Biochemist: The target is the addiction module toxin RelE from Candidatus Saccharibacteria, and the binder is a 90-residue minibinder.

Target sequence: MNYSRVPEFEKDVKALKKRVRSLEGDLERAKHLIEALYGHPDAGQAEFKKLFLAGKKATVLTKTGAVEVVKMRLDTDTDSYRGKLRLVFAVAVDKAEVSFIELYSKNDKPREDQRRLRRYDA

Starting binder: DDFAVRLAYLYKYEGMFDIYEAVDDPAKRRRLKASLRRLSEALRRRAAAGELSGDLLRFADELARLVREETDGERFVRKVRRAFSRVLPQ

Predicted complex (target, then binder):
Amino acid sequence: MNYSRVPEFEKDVKALKKRVRSLEGDLERAKHLIEALYGHPDAGQAEFKKLFLAGKKATVLTKTGAVEVVKMRLDTDTDSYRGKLRLVFAVAVDKAEVSFIELYSKNDKPREDQRRLRRYDA
Amino acid sequence: DDFAVRLAYLYKYEGMFDIYEAVDDPAKRRRLKASLRRLSEALRRRAAAGELSGDLLRFADELARLVREETDGERFVRKVRRAFSRVLPQ
């Protein structure tokens, strides 16, 4: 799959990098999970997605025919941020593309920025 | 093996998120053990069908042993983390 970052996400990374020293490694590990869920369009994909959502550490924020937008808890090796990080990504499965949309800490705000999601509502 | 590796990633994500809390919290340790037991059982079923590599079968057996036999929270968490690191890239 091809991974990209929207400009707002790059600003999020810059803002958190000093406080979350493991952040780039944390994001690389998240790619392994996203690849396991969406990178294999086979008969098992629906079952793996079901297991992922049953864990209640992720939710589908919006879904169109072409794109799913998902918020997940981001596991981190930076102890003071354990359980605090949220990663929002959009998956265009037909194109094997993932866009990182938002990264935030629950220490800074309680939920994602709805304005970033509006382009997937259309 | 792709299915087995994908399952291990999913269970790692779900179970390892709170793994350090399982050191001192018996309820969280029980939930982690239940999750790892389910993973081990799923992997062993694939081995019985001839669909699992030797490394992943040894991983499943180690998880089952740790769930059954390891009672110390710190040793349990350390050994589980080590078991996952042997079969999944960091």
């Amino acid at each position: 799959m091809n991974y990209s970052r929207v400009p707002e996400f790059e600003k999020d990374v810059k803002a958190l990098k000093k406080r979350v020293r493991s952040l780039e490694g944390d994001l690389e590990r998240a790619k392994h999970l996203i690849e396991a869920l969406y990178g294999h369009p086979d008969a098992g994909q629906a079952e793996f997605k079901k297991l992922f959502l049953a864990g209640k550490k992720a939710t589908v924020l919006t879904k169109t025919g072409a794109v799913e937008v998902v918020k997940m808890r981001l596991d981190t090796d930076t102890d003071s941020y354990r359980g605090k990080l949220r990663l929002v990504f959009a998956v265009a499965v037909d194109k094997a593309e993932v866009s990182f949309i938002e990264l935030y800490s629950k220490n800074d705000k309680p939920r994602e920025d709805q304005r970033r999601l509006r382009r997937y509502d259309a | 093996d792709d299915f087995a590796v994908r399952l291990a990633y999913l269970y790692k994500y779900e179970g390892m998120f709170d793994i350090y809390e399982a050191v001192d919290d018996p309820a969280k340790r029980r939930r982690l053990k239940a999750s790892l037991r389910r993973l081990s059982e799923a992997l062993r079923r694939r081995a019985a069908a001839g669909e699992l590599s030797g490394d992943l079968l040894r991983f499943a057996d180690e998880l089952a042993r740790l769930v059954r036999e390891e009672t110390d929270g710190e040793r349990f968490v350390r050994k589980v983390r080590r078991a996952f690191s042997r079969v999944l890239p960091q």

Where do they meet?

Structural biologist: The target offers a hydrophobic patch around L33, F48, L51, F52 and M72, bordered by H32 and charged loop residues such as K57, D75 and R82. The binder lays its first helix across it, from F3 to Y20. All structures here are computed, as is every verdict on whether binding rises, falls or holds; nothing is measured.

Biochemist: What does the first step, L7I/L10Y, do to the binder?

Structural biologist: Predicted affinity decreases sharply. Both leucines touch the target's F48, and L10 also reaches L37, L51 and F52. The variant has no reliable pose. Tyrosine may be too bulky, or branched isoleucine may suit the helix less well.

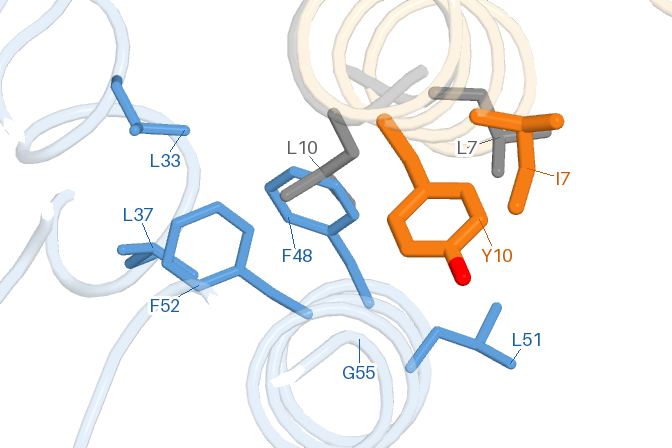
L7I/L10Y near target F48, L51 and F52, with old side chains gray, new ones orange and target residues blue. Only one of the repeated predictions is pictured each time, with dashes for its possible hydrogen bonds; the description keeps to bonds found in a majority of the models.

Biochemist: And L10E alone?

Structural biologist: It is a far poorer predicted binder, with no dependable placement. Burying a carboxylate among the hydrophobic side chains that surround leucine is probably costly.

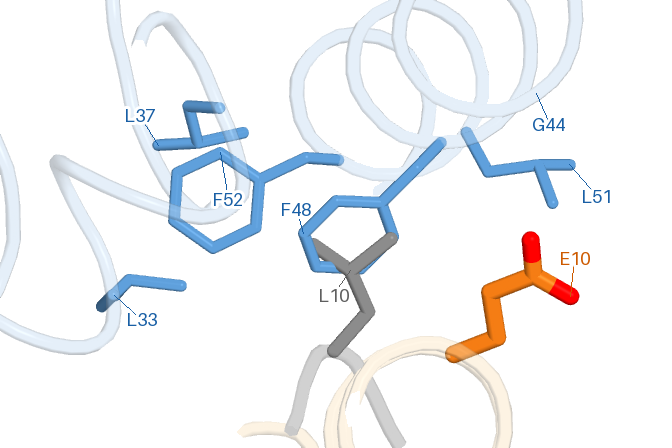
L10E beside target L37, F48, L51 and F52.

Biochemist: What about Y9R?

Structural biologist: It scores above the starting design and becomes the running best. Tyrosine hydrogen-bonds to the target's H32; arginine gives up that bond but still lies against the ring, which the binder's terminal Q90 now touches too. The hydrogen bond appears dispensable.

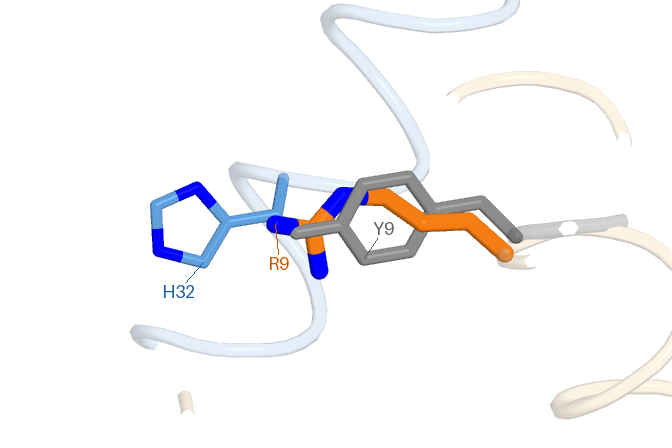
Y9R beside target H32.

Biochemist: With R9 kept, how does L7F/L10K fare?

Structural biologist: Predicted affinity decreases steeply. The leucines cover target F48, L51 and F52, whereas the variant cannot be placed with confidence. Lysine plausibly shares glutamate's problem of charge on an oily surface, though the larger phenylalanine could contribute.

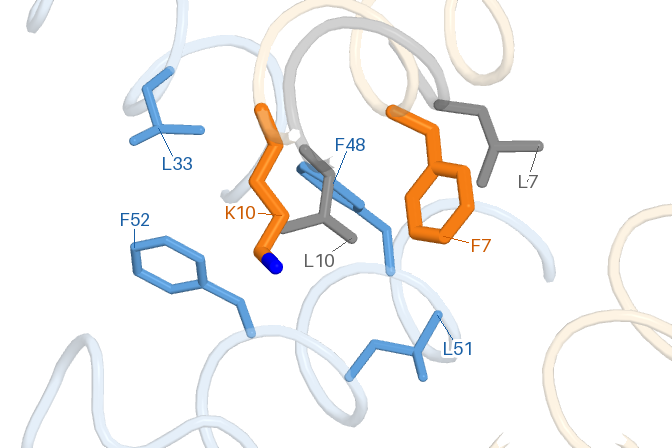
L7F/L10K near target F48, L51 and F52.

Biochemist: What comes of L7I/Y20R?

Structural biologist: It scores far below the running best. L7 rests on target F48 and Y20 on target R82, but no trustworthy pose emerges after substitution. Altered packing or repulsion between arginines could be responsible; this step cannot separate them.

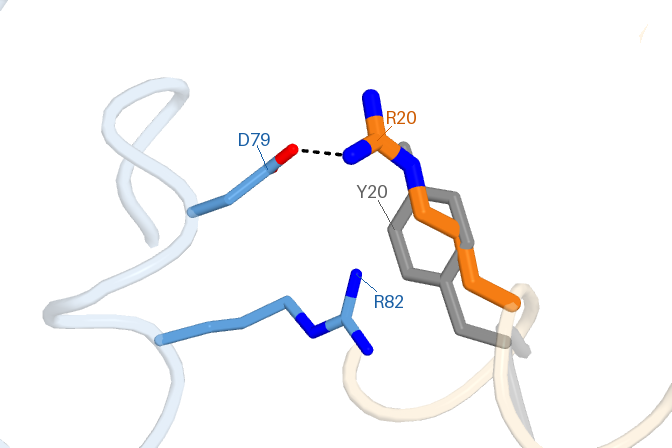
Y20R near target D79 and R82.

Biochemist: And M16Q?

Structural biologist: Predicted affinity increases, so Q16 is carried forward. Methionine only grazes the target's D75, while glutamine settles against it. A polar amide probably makes a better neighbour for this acidic loop residue, although no hydrogen bond is evident.

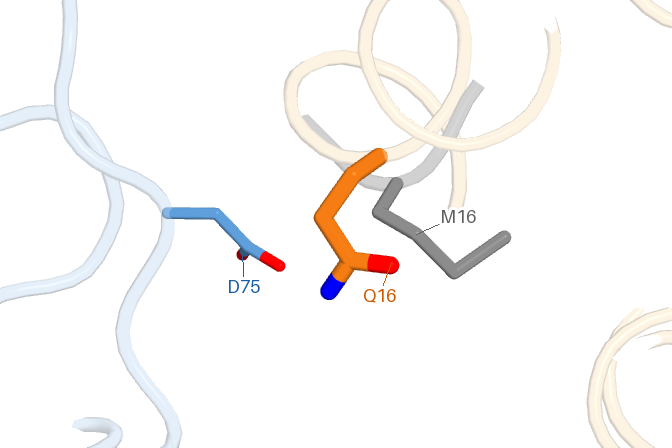
M16Q beside target D75.

Biochemist: What happens with Y13N/F17N?

Structural biologist: The result is a much poorer predicted binder. Y13 nestles among target L33, F52, K57 and M72 and hydrogen-bonds to the R73 backbone; F17 covers K57 and R73 through D75. With asparagines, the pose is uncertain. Small polar side chains presumably cannot replace so much aromatic surface.

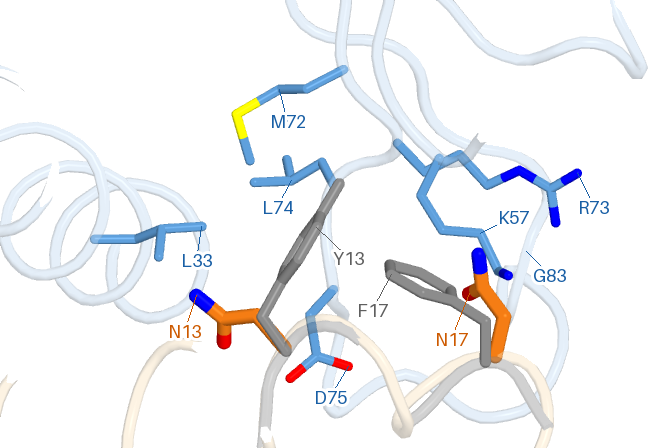
Y13N/F17N laid onto the earlier design's pose, near target L33, K57, M72 and L74.

Biochemist: How about F3Y/Y13F?

Structural biologist: This is a better predicted binder, and both substitutions stay. Y3 keeps the contact with target F48. F13 loses the bond to R73 but retains its other neighbours and adds A58. Binder L10 also gains target L33 and L37, and binder E14 hydrogen-bonds to the G55 backbone. Removing the hydroxyl may let the helix seat more snugly, but neither substitution can be credited alone.

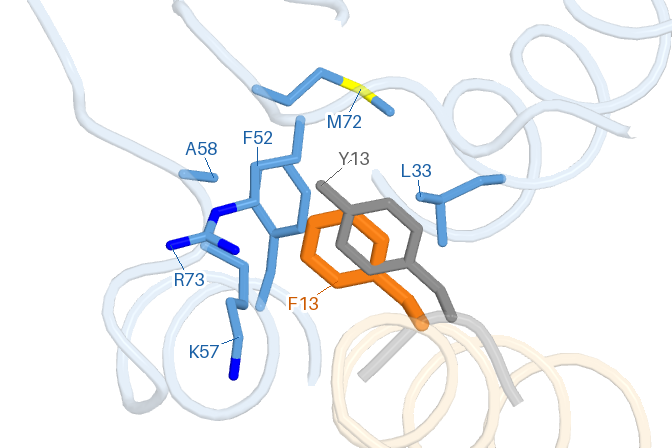
Y13F among target L33, F52, A58 and M72.

Biochemist: What does E14Y/Y20K do?

Structural biologist: Predicted affinity decreases greatly. Y14 trades the G55 bond for backbone bonds to target L51 and F52, with extra packing, while K20 stays against R82 and forms a salt bridge with D79. However, binder L10 loses L33 and L37, and F13 loses A58. The new contacts may come at the expense of central packing.

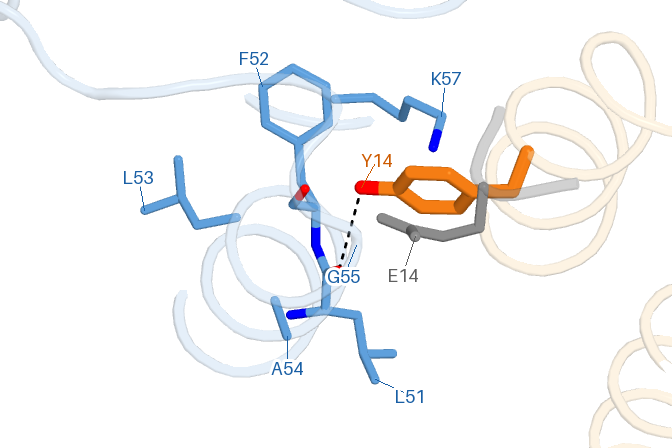
E14Y near target L51, F52, G55 and K57.

Biochemist: And E14P/T71D?

Structural biologist: It scores far below the running best and lacks a credible pose. Proline removes the side chain that bonds to target G55 and can strain a helix. T71, in a binder loop, has no lasting target contact, so suspicion falls more on proline.

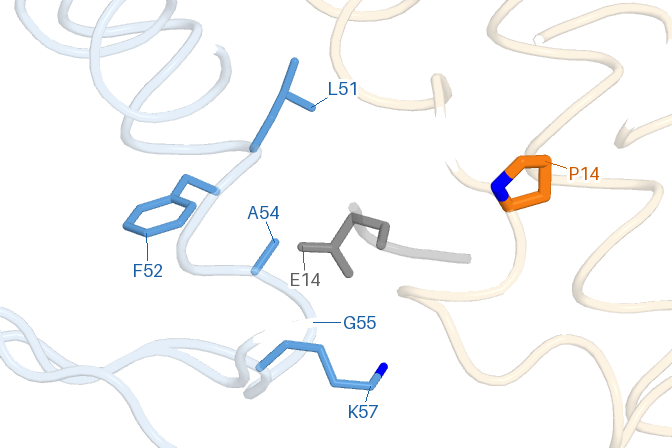
E14P laid onto the earlier design's pose, near target G55 and K57.

Biochemist: What about Y20R by itself?

Structural biologist: It is a poorer predicted binder. Like tyrosine, arginine leans on target R82, and it adds a salt bridge to D79, but it brings two positive charges together. The binder's F13 contact with A58 and E14 bond to G55 also disappear. These costs seem to outweigh the bridge.

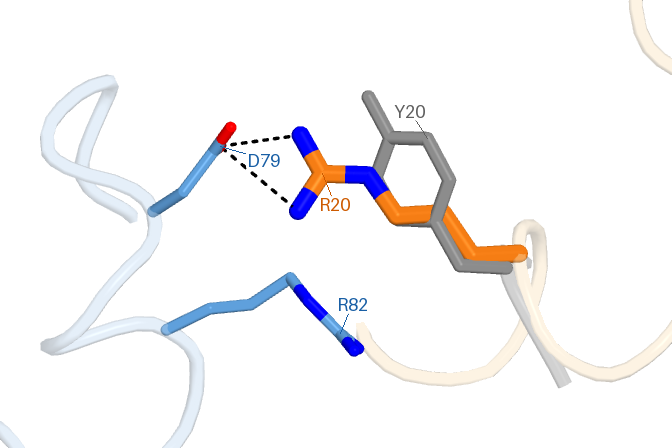
Y20R beside target D79 and R82.

Biochemist: And the combination E14P/Y20R?

Structural biologist: There is a large decrease in predicted affinity. The residues meeting target G55 and R82 are both replaced, and no convincing pose remains. Since Y20R alone costs less, proline probably adds to the damage.

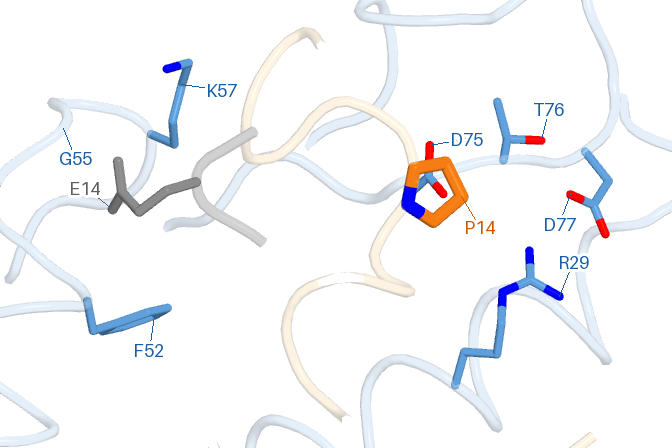
E14P laid onto the earlier design's pose, with target F52, G55, K57 and D75.

Biochemist: How does E14P do alone?

Structural biologist: It too scores far below the running best, without a reliable pose. Proline is therefore enough to harm this sequence, whether through the lost bond to target G55 or a distorted local backbone.

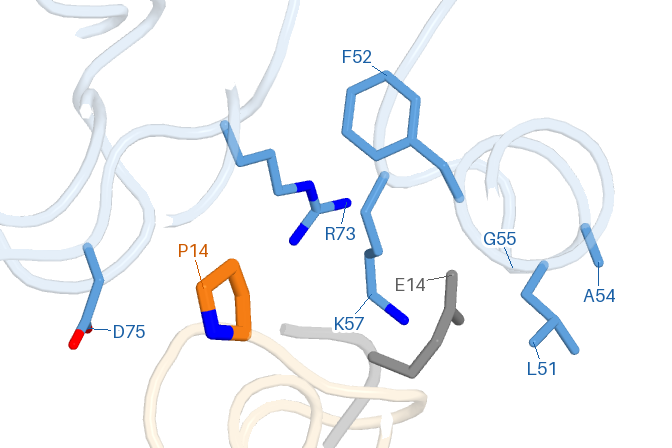
E14P laid onto the earlier design's pose, near target L51, G55 and K57.

Biochemist: What about E14P/G15I?

Structural biologist: Predicted affinity increases, and this becomes the running best. P14 only brushes target G55 and K57, the glutamate's hydrogen bond is gone, and binder L10 loses L37. Neither glycine nor isoleucine at 15 steadily touches the target, so contacts do not explain the gain. G15I is the only difference from the preceding variant; perhaps the helix tolerates proline once the adjacent flexible glycine is replaced.

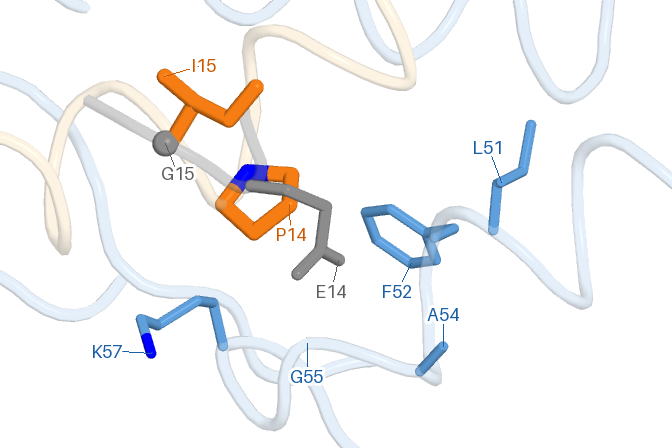
E14P/G15I near target F52, G55 and K57.

Biochemist: From there, what does Y3L/F13W give?

Structural biologist: A far poorer predicted binder. L3 still meets target F48, W13 has the same neighbours as phenylalanine, and binder L10 even regains L37. The contacts offer no clear cause. Tryptophan may crowd its site, or leucine may cover F48 less well than a ring.

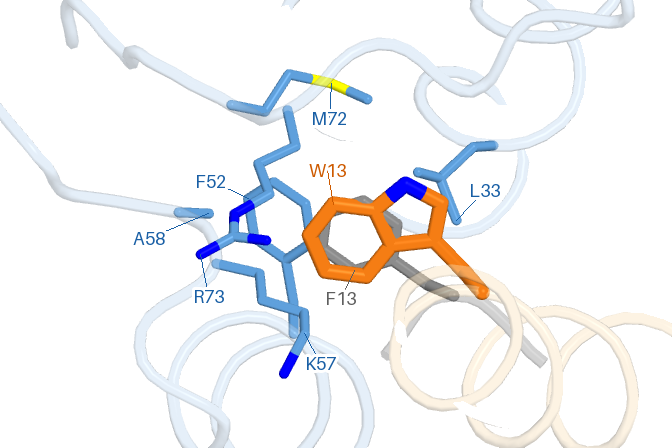
F13W among target L33, F52, K57 and M72.

Biochemist: And R9A/D18E?

Structural biologist: Predicted affinity decreases sharply. R9 lies against target H32 and L33, and D18, on the same binder helix, forms a salt bridge with K57. Neither replacement holds a steady contact, and the binder shifts. Alanine is probably too short to reach, but either substitution could drive the loss.

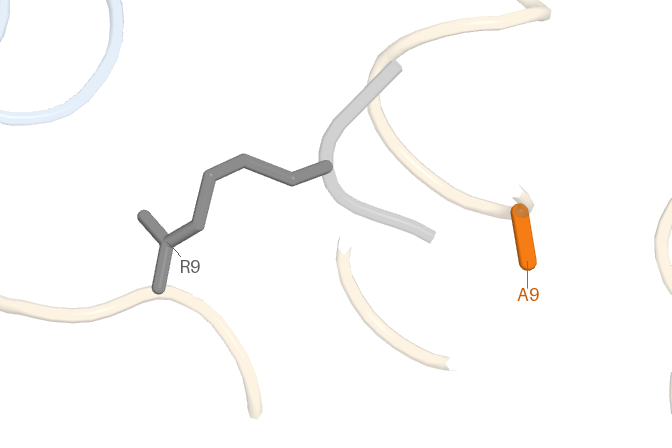
R9A with the old binder laid onto the new pose and no target residue close enough to draw.

Biochemist: What does D18E do alone?

Structural biologist: It scores far below the running best. Glutamate preserves the salt bridge to target K57, yet binder L10 loses F52. Accommodating the longer side chain may nudge the helix off the hydrophobic patch.

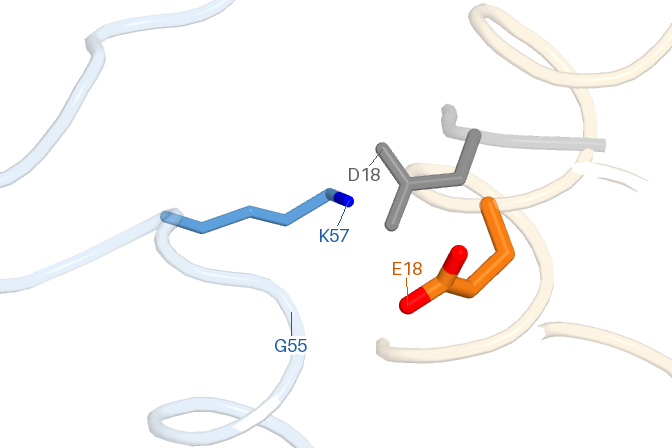
D18E near target G55 and K57, with the old binder laid onto the new pose.

Biochemist: Which design is best overall?

Structural biologist: The one carrying F3Y/Y9R/Y13F/E14P/G15I/M16Q, a far better predicted binder than the start.

Final binder: DDYAVRLARLYKFPIQFDIYEAVDDPAKRRRLKASLRRLSEALRRRAAAGELSGDLLRFADELARLVREETDGERFVRKVRRAFSRVLPQ

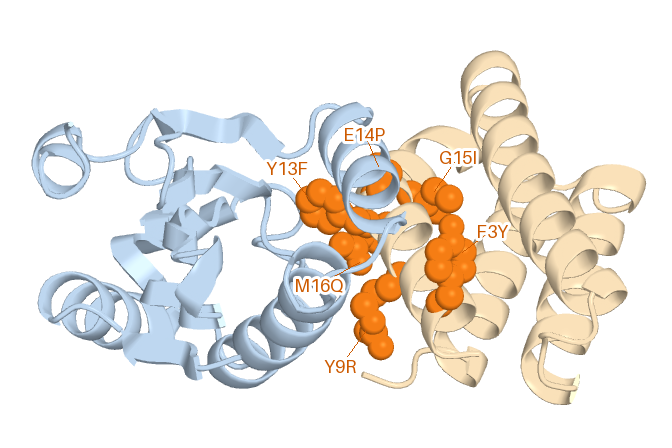
The final complex, with the target pale blue, the binder pale orange and side chains that differ from the start as orange spheres.

Biochemist: So what does this target want from a binder?

Structural biologist: The predictions favor a helix with a closely fitted hydrophobic face: leucines at 7 and 10 against the target's F48 region, phenylalanine at 13 among L33, F52 and M72, and another at 17 over K57 and L74. Tyrosines at 3 and 20 flank these, meeting target F48 and R82.

Around that face, they favor arginine at 9 by target H32, glutamine at 16 by D75, and the short aspartate at 18 paired with K57. Binder R6 forms a salt bridge with D42 and bonds to the A36 backbone, though no substitution tests it.

They disfavor charge at 10, small polar residues at 13 and 17 together, positive charge at 20 and glutamate at 18. Proline at 14 is favored only alongside isoleucine at 15. Extra polar contacts at the rim appear to be a poor trade when central packing loosens.